Interviewer: A tyrosine on a strand, beside an arginine-rich helix, marks our site on a bacterial DUF2794 domain-containing protein.

The target is: MSSLIRLAEYRRQQRVVFFSRRELNQLLSLYSRRVMRGEWRDYAIDHRTGIAMFSVFRSSRERPLFSIAKRVPVTGPANEREAEYLLLNGRHRLRRTQALEDIIELLESGLRVVG

The starting minibinder is: MSELDEDEREEAREFIQGQVDWMEAHMDVLRKDYRRLKREGDKEKLKRLRKLVRRRAGYFREVLKALKKFDEKGYKPLLEEFRRFLKEVLE

Predicted starting complex, target first:
């Protein structure tokens, strides 16, 4: 059964945050480069009320290596609903920024050092 | 599937559009990578790219199924793009 249909039914009750086309291009370009090098295997995208999550896995049997979250305040004035981006490892917040590019740059430089 | 009211229909459309945006972005990235790797002659990375494309093709088909139910006019162009994409990268 298609998971897209179940998600659409769930979504209709809540305001859900999505990554934009531009943000998806940035995330997926980074992911593709790492997969081509054999460093990452898979990812999941999850959209929820007030938050979207992009999680990367080294193995399908393990917890994510990290997640990138996009948070948009659900309430408040429109000029206070700007997106913020978080880099997460489990429950630890590794970075918080209003520019997704900052997280992409951190992952590219940091992953080369580790790898 | 029960009939949706106007607010519910608009929310479903936004969700499906998000999935379409994801699919188009992913195909764009994979196509650019394929063309670059083909020019470079990197056979090992091309094998990895094709494996990734095969894994993602199932998810792309699910997006097409959902889009067909909500927007038949948008469905056909996306289906044609998907078929061209698979032919270029996998064949």

Designer: Every structure and outcome here is a computed prediction, with no laboratory measurement behind it. Replacements are always in the binder, and each mutant is built on and compared with the best design so far, the template.

Interviewer: The start has no reliable placement, so its contacts are unknown. Does A25→V, in helix 1, enhance affinity?

Designer: Yes, predicted affinity is greatly enhanced, and this mutant becomes the template. V25 nestles against target R21, L24 and N25. Its two extra methyl groups probably fill space that alanine leaves empty.

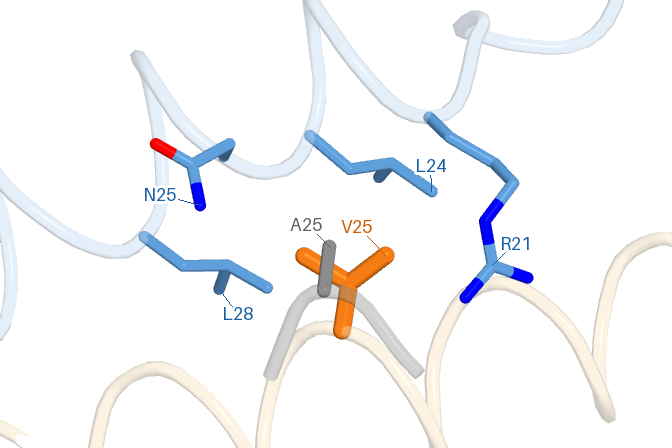
A25→V with target R21, L24, N25 and L28, showing the old side chain gray, the new orange and target residues blue. Dashes in these pictures mark polar contacts in a single prediction; only those that persist from model to model count as bonds in the text.

Interviewer: Binder E11 grazes target R11, E14 and D21 form salt bridges with target R15 and R21, and D33 meets target S32 and M36. What follows from E11→K, E14→D, D21→T and D33→Y?

Designer: Predicted affinity falls. K11 reaches target Y10 and Q13, and Y33 adds target R33, but both salt bridges vanish. That loss may outweigh the gains, though no replacement is isolated.

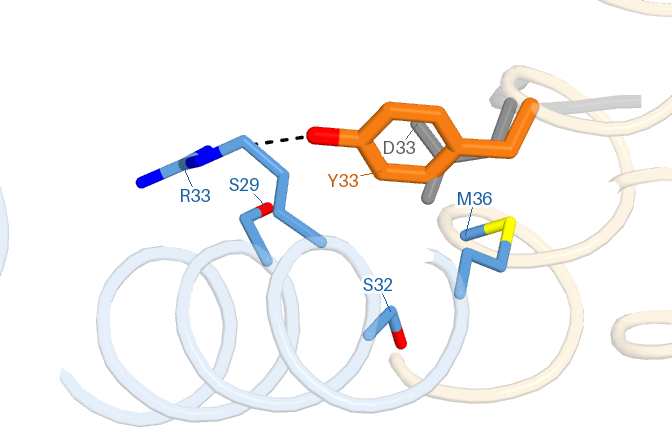
D33→Y with target S29, S32, R33 and M36.

Interviewer: Do R13→E, H26→F, V63→A and Y75→A favour binding? Only H26 has steady contacts, lying against target L28 and Y43 and hydrogen-bonding to the latter.

Designer: They strongly disfavour it in the prediction. The binder shifts, and F26 keeps only target L28. The missing hydrogen bond is a suspect, but the other replacements could disturb the binder's fold.

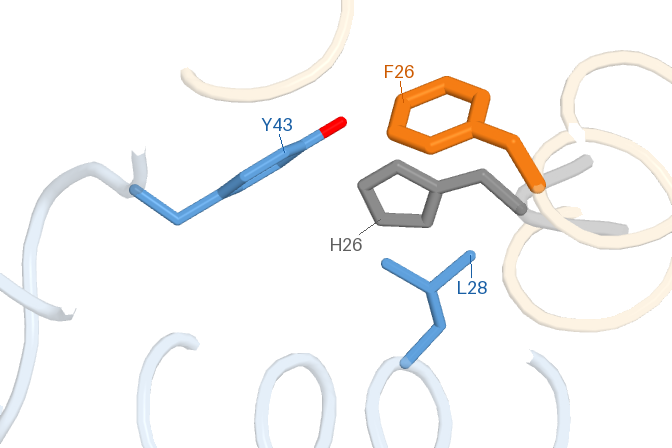
H26→F with target L28 and Y43.

Interviewer: Binder W22 meets target L24 and Y43, E24 pairs with target R21, K45 rests on target M36, and R56 engages target D42 and Y43. Where would W22→R, E24→R, K45→L and R56→Y move binding?

Designer: Sharply downward, the prediction suggests. R22 turns to target I45, R24 loses contact, L45 stays on target M36, and Y56 lies against target Y31 and Y43. Losing two salt bridges and two hydrogen bonds to target Y43 plausibly contributes.

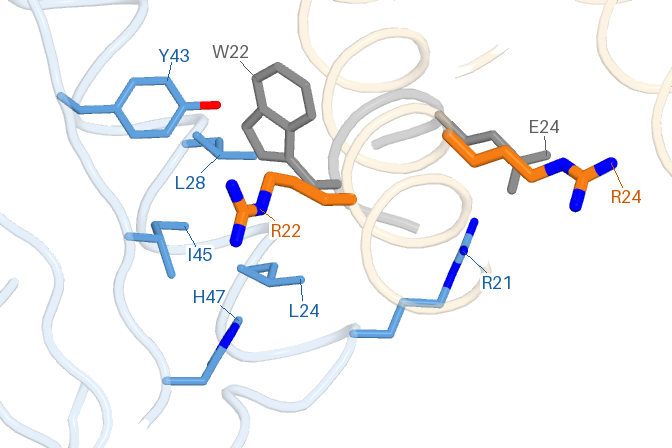
W22→R and E24→R with target R21, L24, Y43 and I45.

Interviewer: Could H26→F alone boost binding, by changing that partner of target L28 and Y43?

Designer: No, it greatly reduces predicted binding. F26 touches target L28 but loses target Y43, and the binder shifts again. Phenylalanine lacks histidine's ring nitrogens, so the hydrogen bond probably matters.

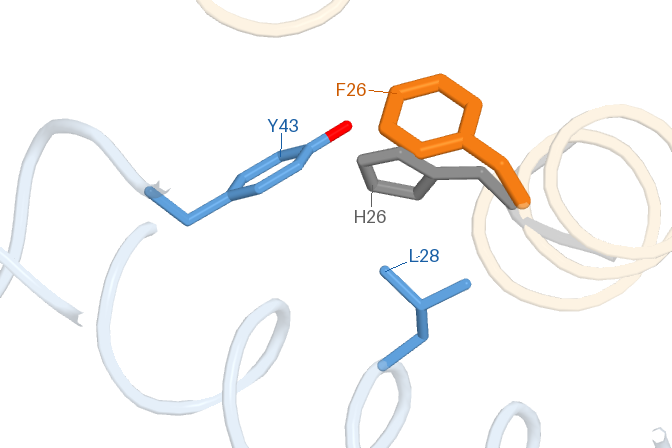
H26→F beside target L28 and Y43.

Interviewer: K45, in helix 2, leans on target M36. Does K45→A enhance affinity?

Designer: No, predicted affinity is comparable, so the template stays. A45 only brushes the methionine, suggesting that the lysine's contact is dispensable.

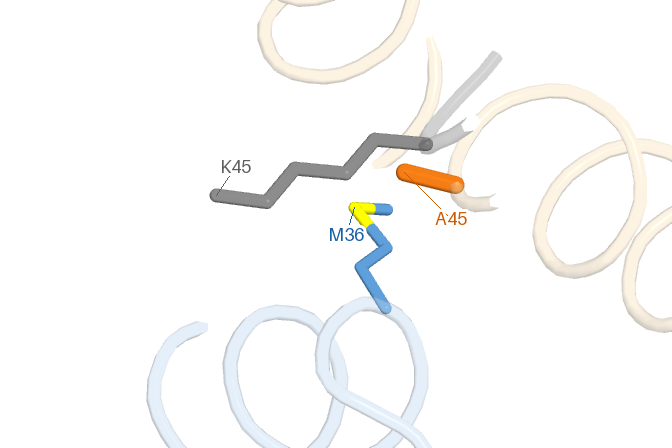
K45→A with target M36.

Interviewer: L30, in helix 1, skims target S32. Describe the effect of L30→F.

Designer: Predicted affinity holds steady. F30 finds no lasting partner, and binder L37 loses target M36. The larger ring seems to have nothing to grip.

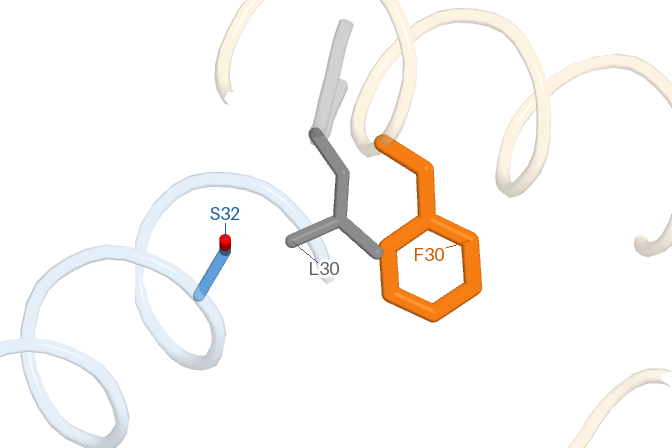
L30→F with target S32.

Interviewer: R56, in helix 2, forms a salt bridge with target D42, lies against target Y43 and hydrogen-bonds to its backbone. Does R56→N favour binding or disfavour it?

Designer: It disfavours predicted binding. N56 scarcely reaches target Y43, and several contacts elsewhere disappear. Asparagine presumably lacks the length and charge to hold this strand.

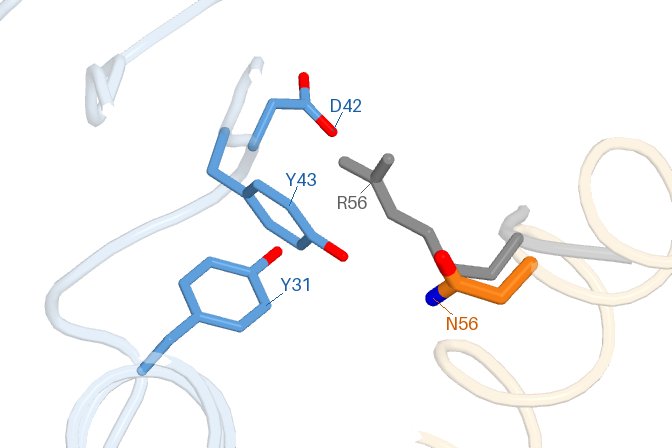
R56→N with target Y31, D42 and Y43.

Interviewer: Its neighbour R55 hydrogen-bonds to the backbone of target R41. If the template acquires R55→I, which way does binding move?

Designer: Downward, in the prediction. I55 makes no lasting contact. A hydrocarbon side chain cannot donate that hydrogen bond, which likely explains the loss.

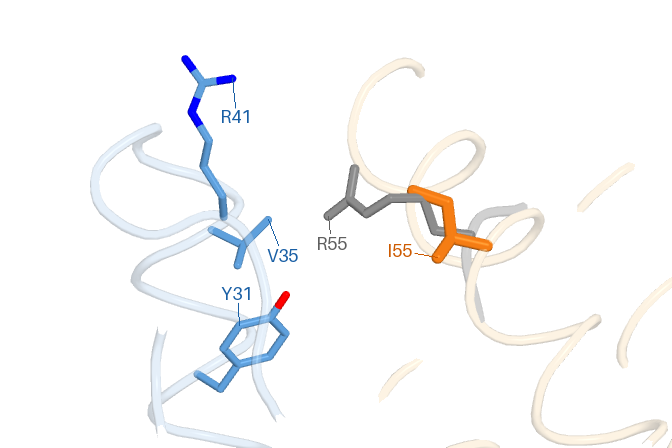
R55→I with target Y31, V35 and R41.

Interviewer: E3, early in helix 1, has no regular target partner. Could E3→D boost binding?

Designer: No, binding is expected to stay level. D3 also sits clear of the target, so shortening the side chain while keeping its charge probably changes little.

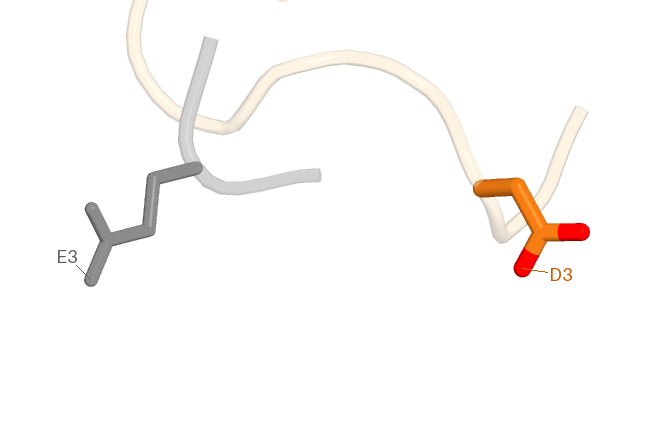
E3→D, with the old binder laid onto the new pose and no target residue near enough to draw.

Interviewer: Binder V29 touches target L28, L30 skims target S32, D33 meets target S32 and M36, and R55 holds target R41's backbone. Do V29→T, L30→Q, D33→V and R55→E enhance affinity?

Designer: No, predicted affinity is diminished, and the binder shifts. T29, Q30 and V33 keep similar neighbours, but the hydrogen bonds to target S32 and R41 go, and E55 sits near the likewise negative target D42. Repulsion may contribute, though the effects cannot be separated.

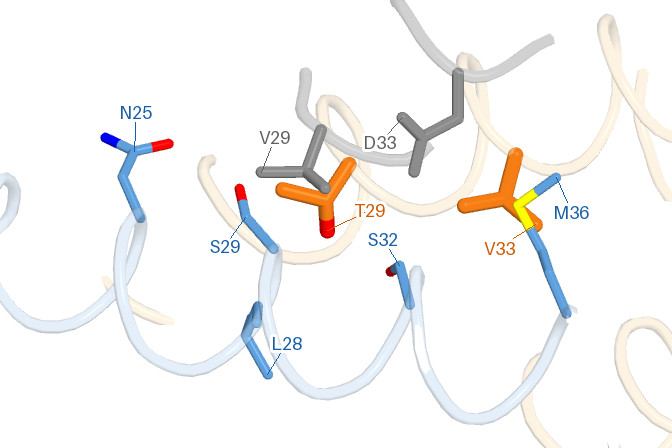
V29→T and D33→V with target L28, S32 and M36.

Interviewer: What comes of E3→D, E14→R, L37→F and K45→V? E3 is free, E14 pairs with target R15, and L37 and K45 touch target M36.

Designer: Predicted affinity holds steady. D3 remains free, while F37 and V45 keep the methionine contact. R14 faces a like charge in target R15, but hydrogen-bonds to target V16's backbone and rests on target F18, perhaps compensating.

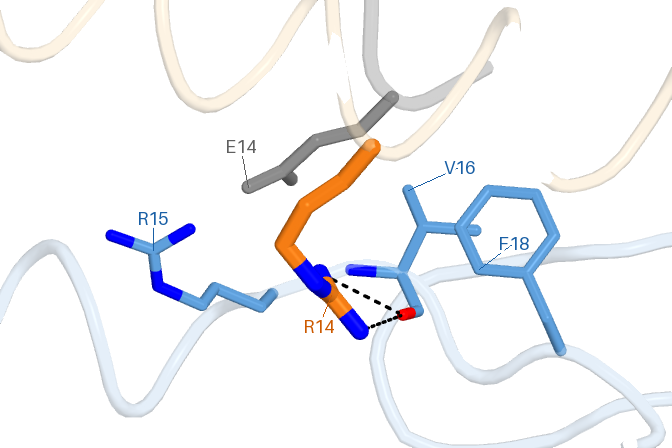
E14→R with target R15, V16 and F18.

Interviewer: Binder G18 grazes target F18, W22 meets target L24 and Y43, V25 sits among target R21, L24 and N25, and R55 holds target R41. Do G18→M, W22→M, V25→I and R55→L favour binding?

Designer: They heavily disfavour predicted binding. No reliable placement remains, so contacts cannot tell us why. Crowding at binder positions 18 or 25 is possible, as is the cost of removing two hydrogen-bonding side chains.

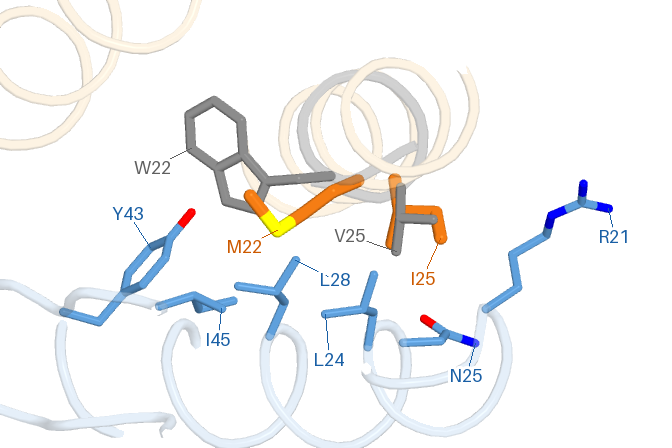
V25→I and W22→M with target R21, L24, N25 and Y43.

Interviewer: Where would binding move with V25→R alone, at that spot among target R21, L24 and N25?

Designer: Steeply downward, by prediction, again with no dependable placement. Arginine is probably too long and polar for valine's niche, and would bring positive charge near target R21.

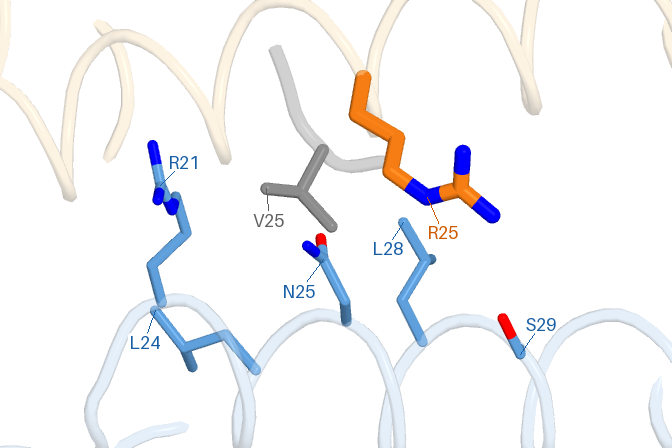
V25→R with target R21, L24, N25 and L28.

Interviewer: Binder F15 brushes target F18, E24 pairs with target R21, D33 meets target S32 and M36, and L49 touches that methionine too. Could F15→L, E24→Q, D33→S and L49→V boost binding?

Designer: No, predicted binding stays level. L15 and V49 rest on target F18 and M36, while Q24 and S33 hydrogen-bond to target R21 and S32, respectively. They seem to do roughly the same jobs.

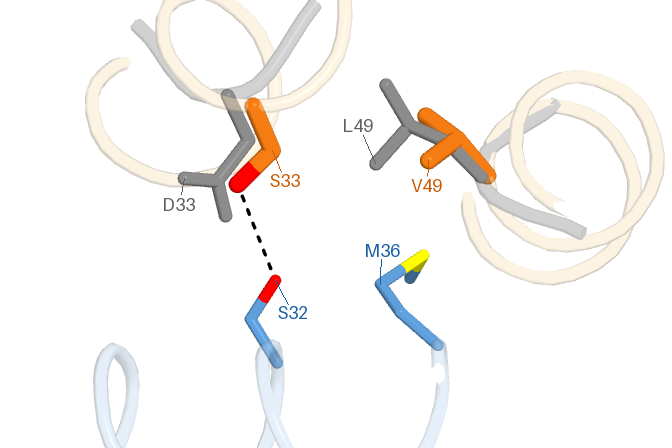
D33→S and L49→V with target S32 and M36.

Interviewer: Binder D7 pairs with target R11, G18 grazes target F18, K45 touches target M36, and Y75, in helix 3, has no steady partner. Do D7→E, G18→A, K45→A and Y75→A enhance affinity?

Designer: Yes, predicted affinity is enhanced, and all four enter the template. E7 keeps the salt bridge, A18 settles against target F18, A45 only skims target M36, and A75 stays clear. Alanine at 18 may improve packing and steady the helix, but cannot be singled out. Only K45→A has appeared alone, and it makes little difference there.

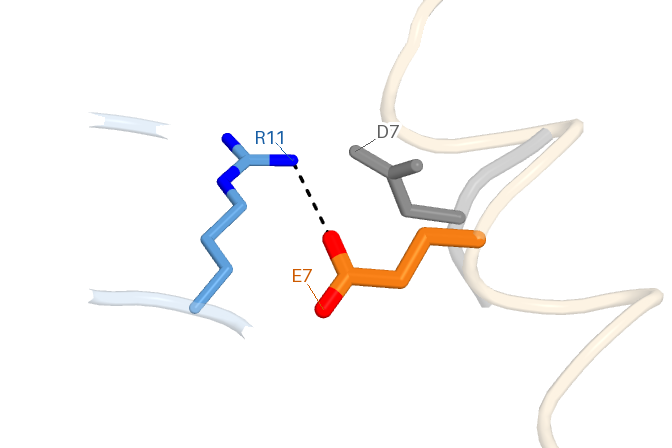
D7→E with target R11.

Interviewer: In this template, H26 still touches target L28 and hydrogen-bonds to target Y43. Describe the effect of H26→F here.

Designer: Predicted affinity falls. F26 now lies against both residues but lacks the hydrogen bond, strengthening the inference that packing cannot substitute for it.

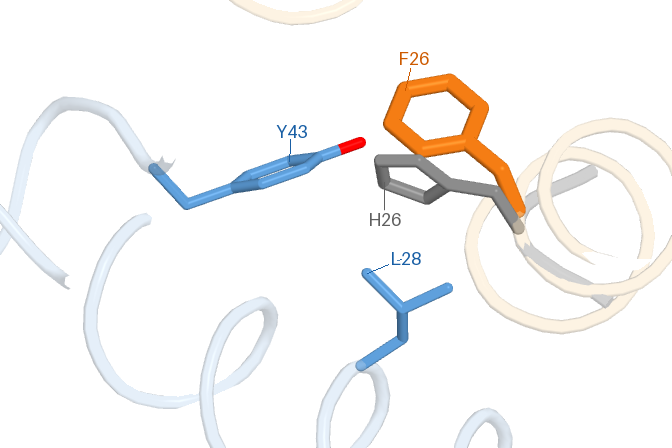
H26→F near target L28 and Y43.

Interviewer: Binder E3 is free, F15 now rests on target V16 and F18, V29 on target L28, and L52 on target Y31. Do E3→P, F15→Y, V29→I and L52→Q favour binding or disfavour it?

Designer: Neither, the prediction suggests. P3 stays free, Y15 loses target V16, I29 adds target S29, and Q52 hydrogen-bonds to target Y31. Binder R55 also gains a salt bridge with target D42. Gains and losses may cancel.

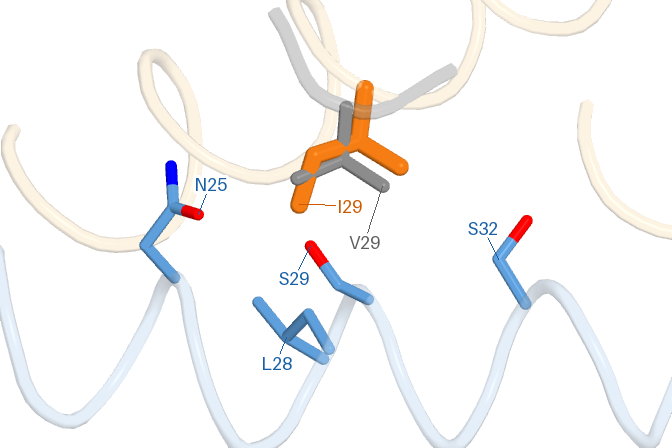
V29→I with target N25, L28, S29 and S32.

Interviewer: Which design comes out best overall?

Designer: The template carrying A25→V, D7→E, G18→A, K45→A and Y75→A. It has a confidently modelled interface and is predicted to bind far better than the start.

Its sequence is: MSELDEEEREEAREFIQAQVDWMEVHMDVLRKDYRRLKREGDKEALKRLRKLVRRRAGYFREVLKALKKFDEKGAKPLLEEFRRFLKEVLE

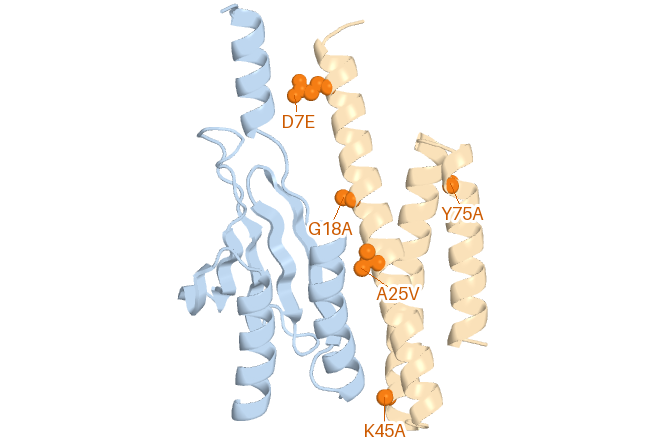
The whole final complex, with the target pale blue, the binder pale orange and side chains differing from the start as orange spheres.

Interviewer: What does this target want from a binder?

Designer: On helix 1, the predictions favour a compact hydrophobic valine at 25, against target R21, L24 and N25, and a histidine at 26 that hydrogen-bonds to target Y43. On helix 2, they favour arginines at 55 and 56, whose long, positive side chains reach the target strand from R41 to Y43.

The case is less direct for binder W22, alanine at 18 and acidic residues facing the target's arginines, since those positions change only in groups. Binder positions 3, 30 and 45 appear tolerant. The predictions argue against alanine or arginine at 25, phenylalanine at 26, and shorter, uncharged side chains at 55 or 56.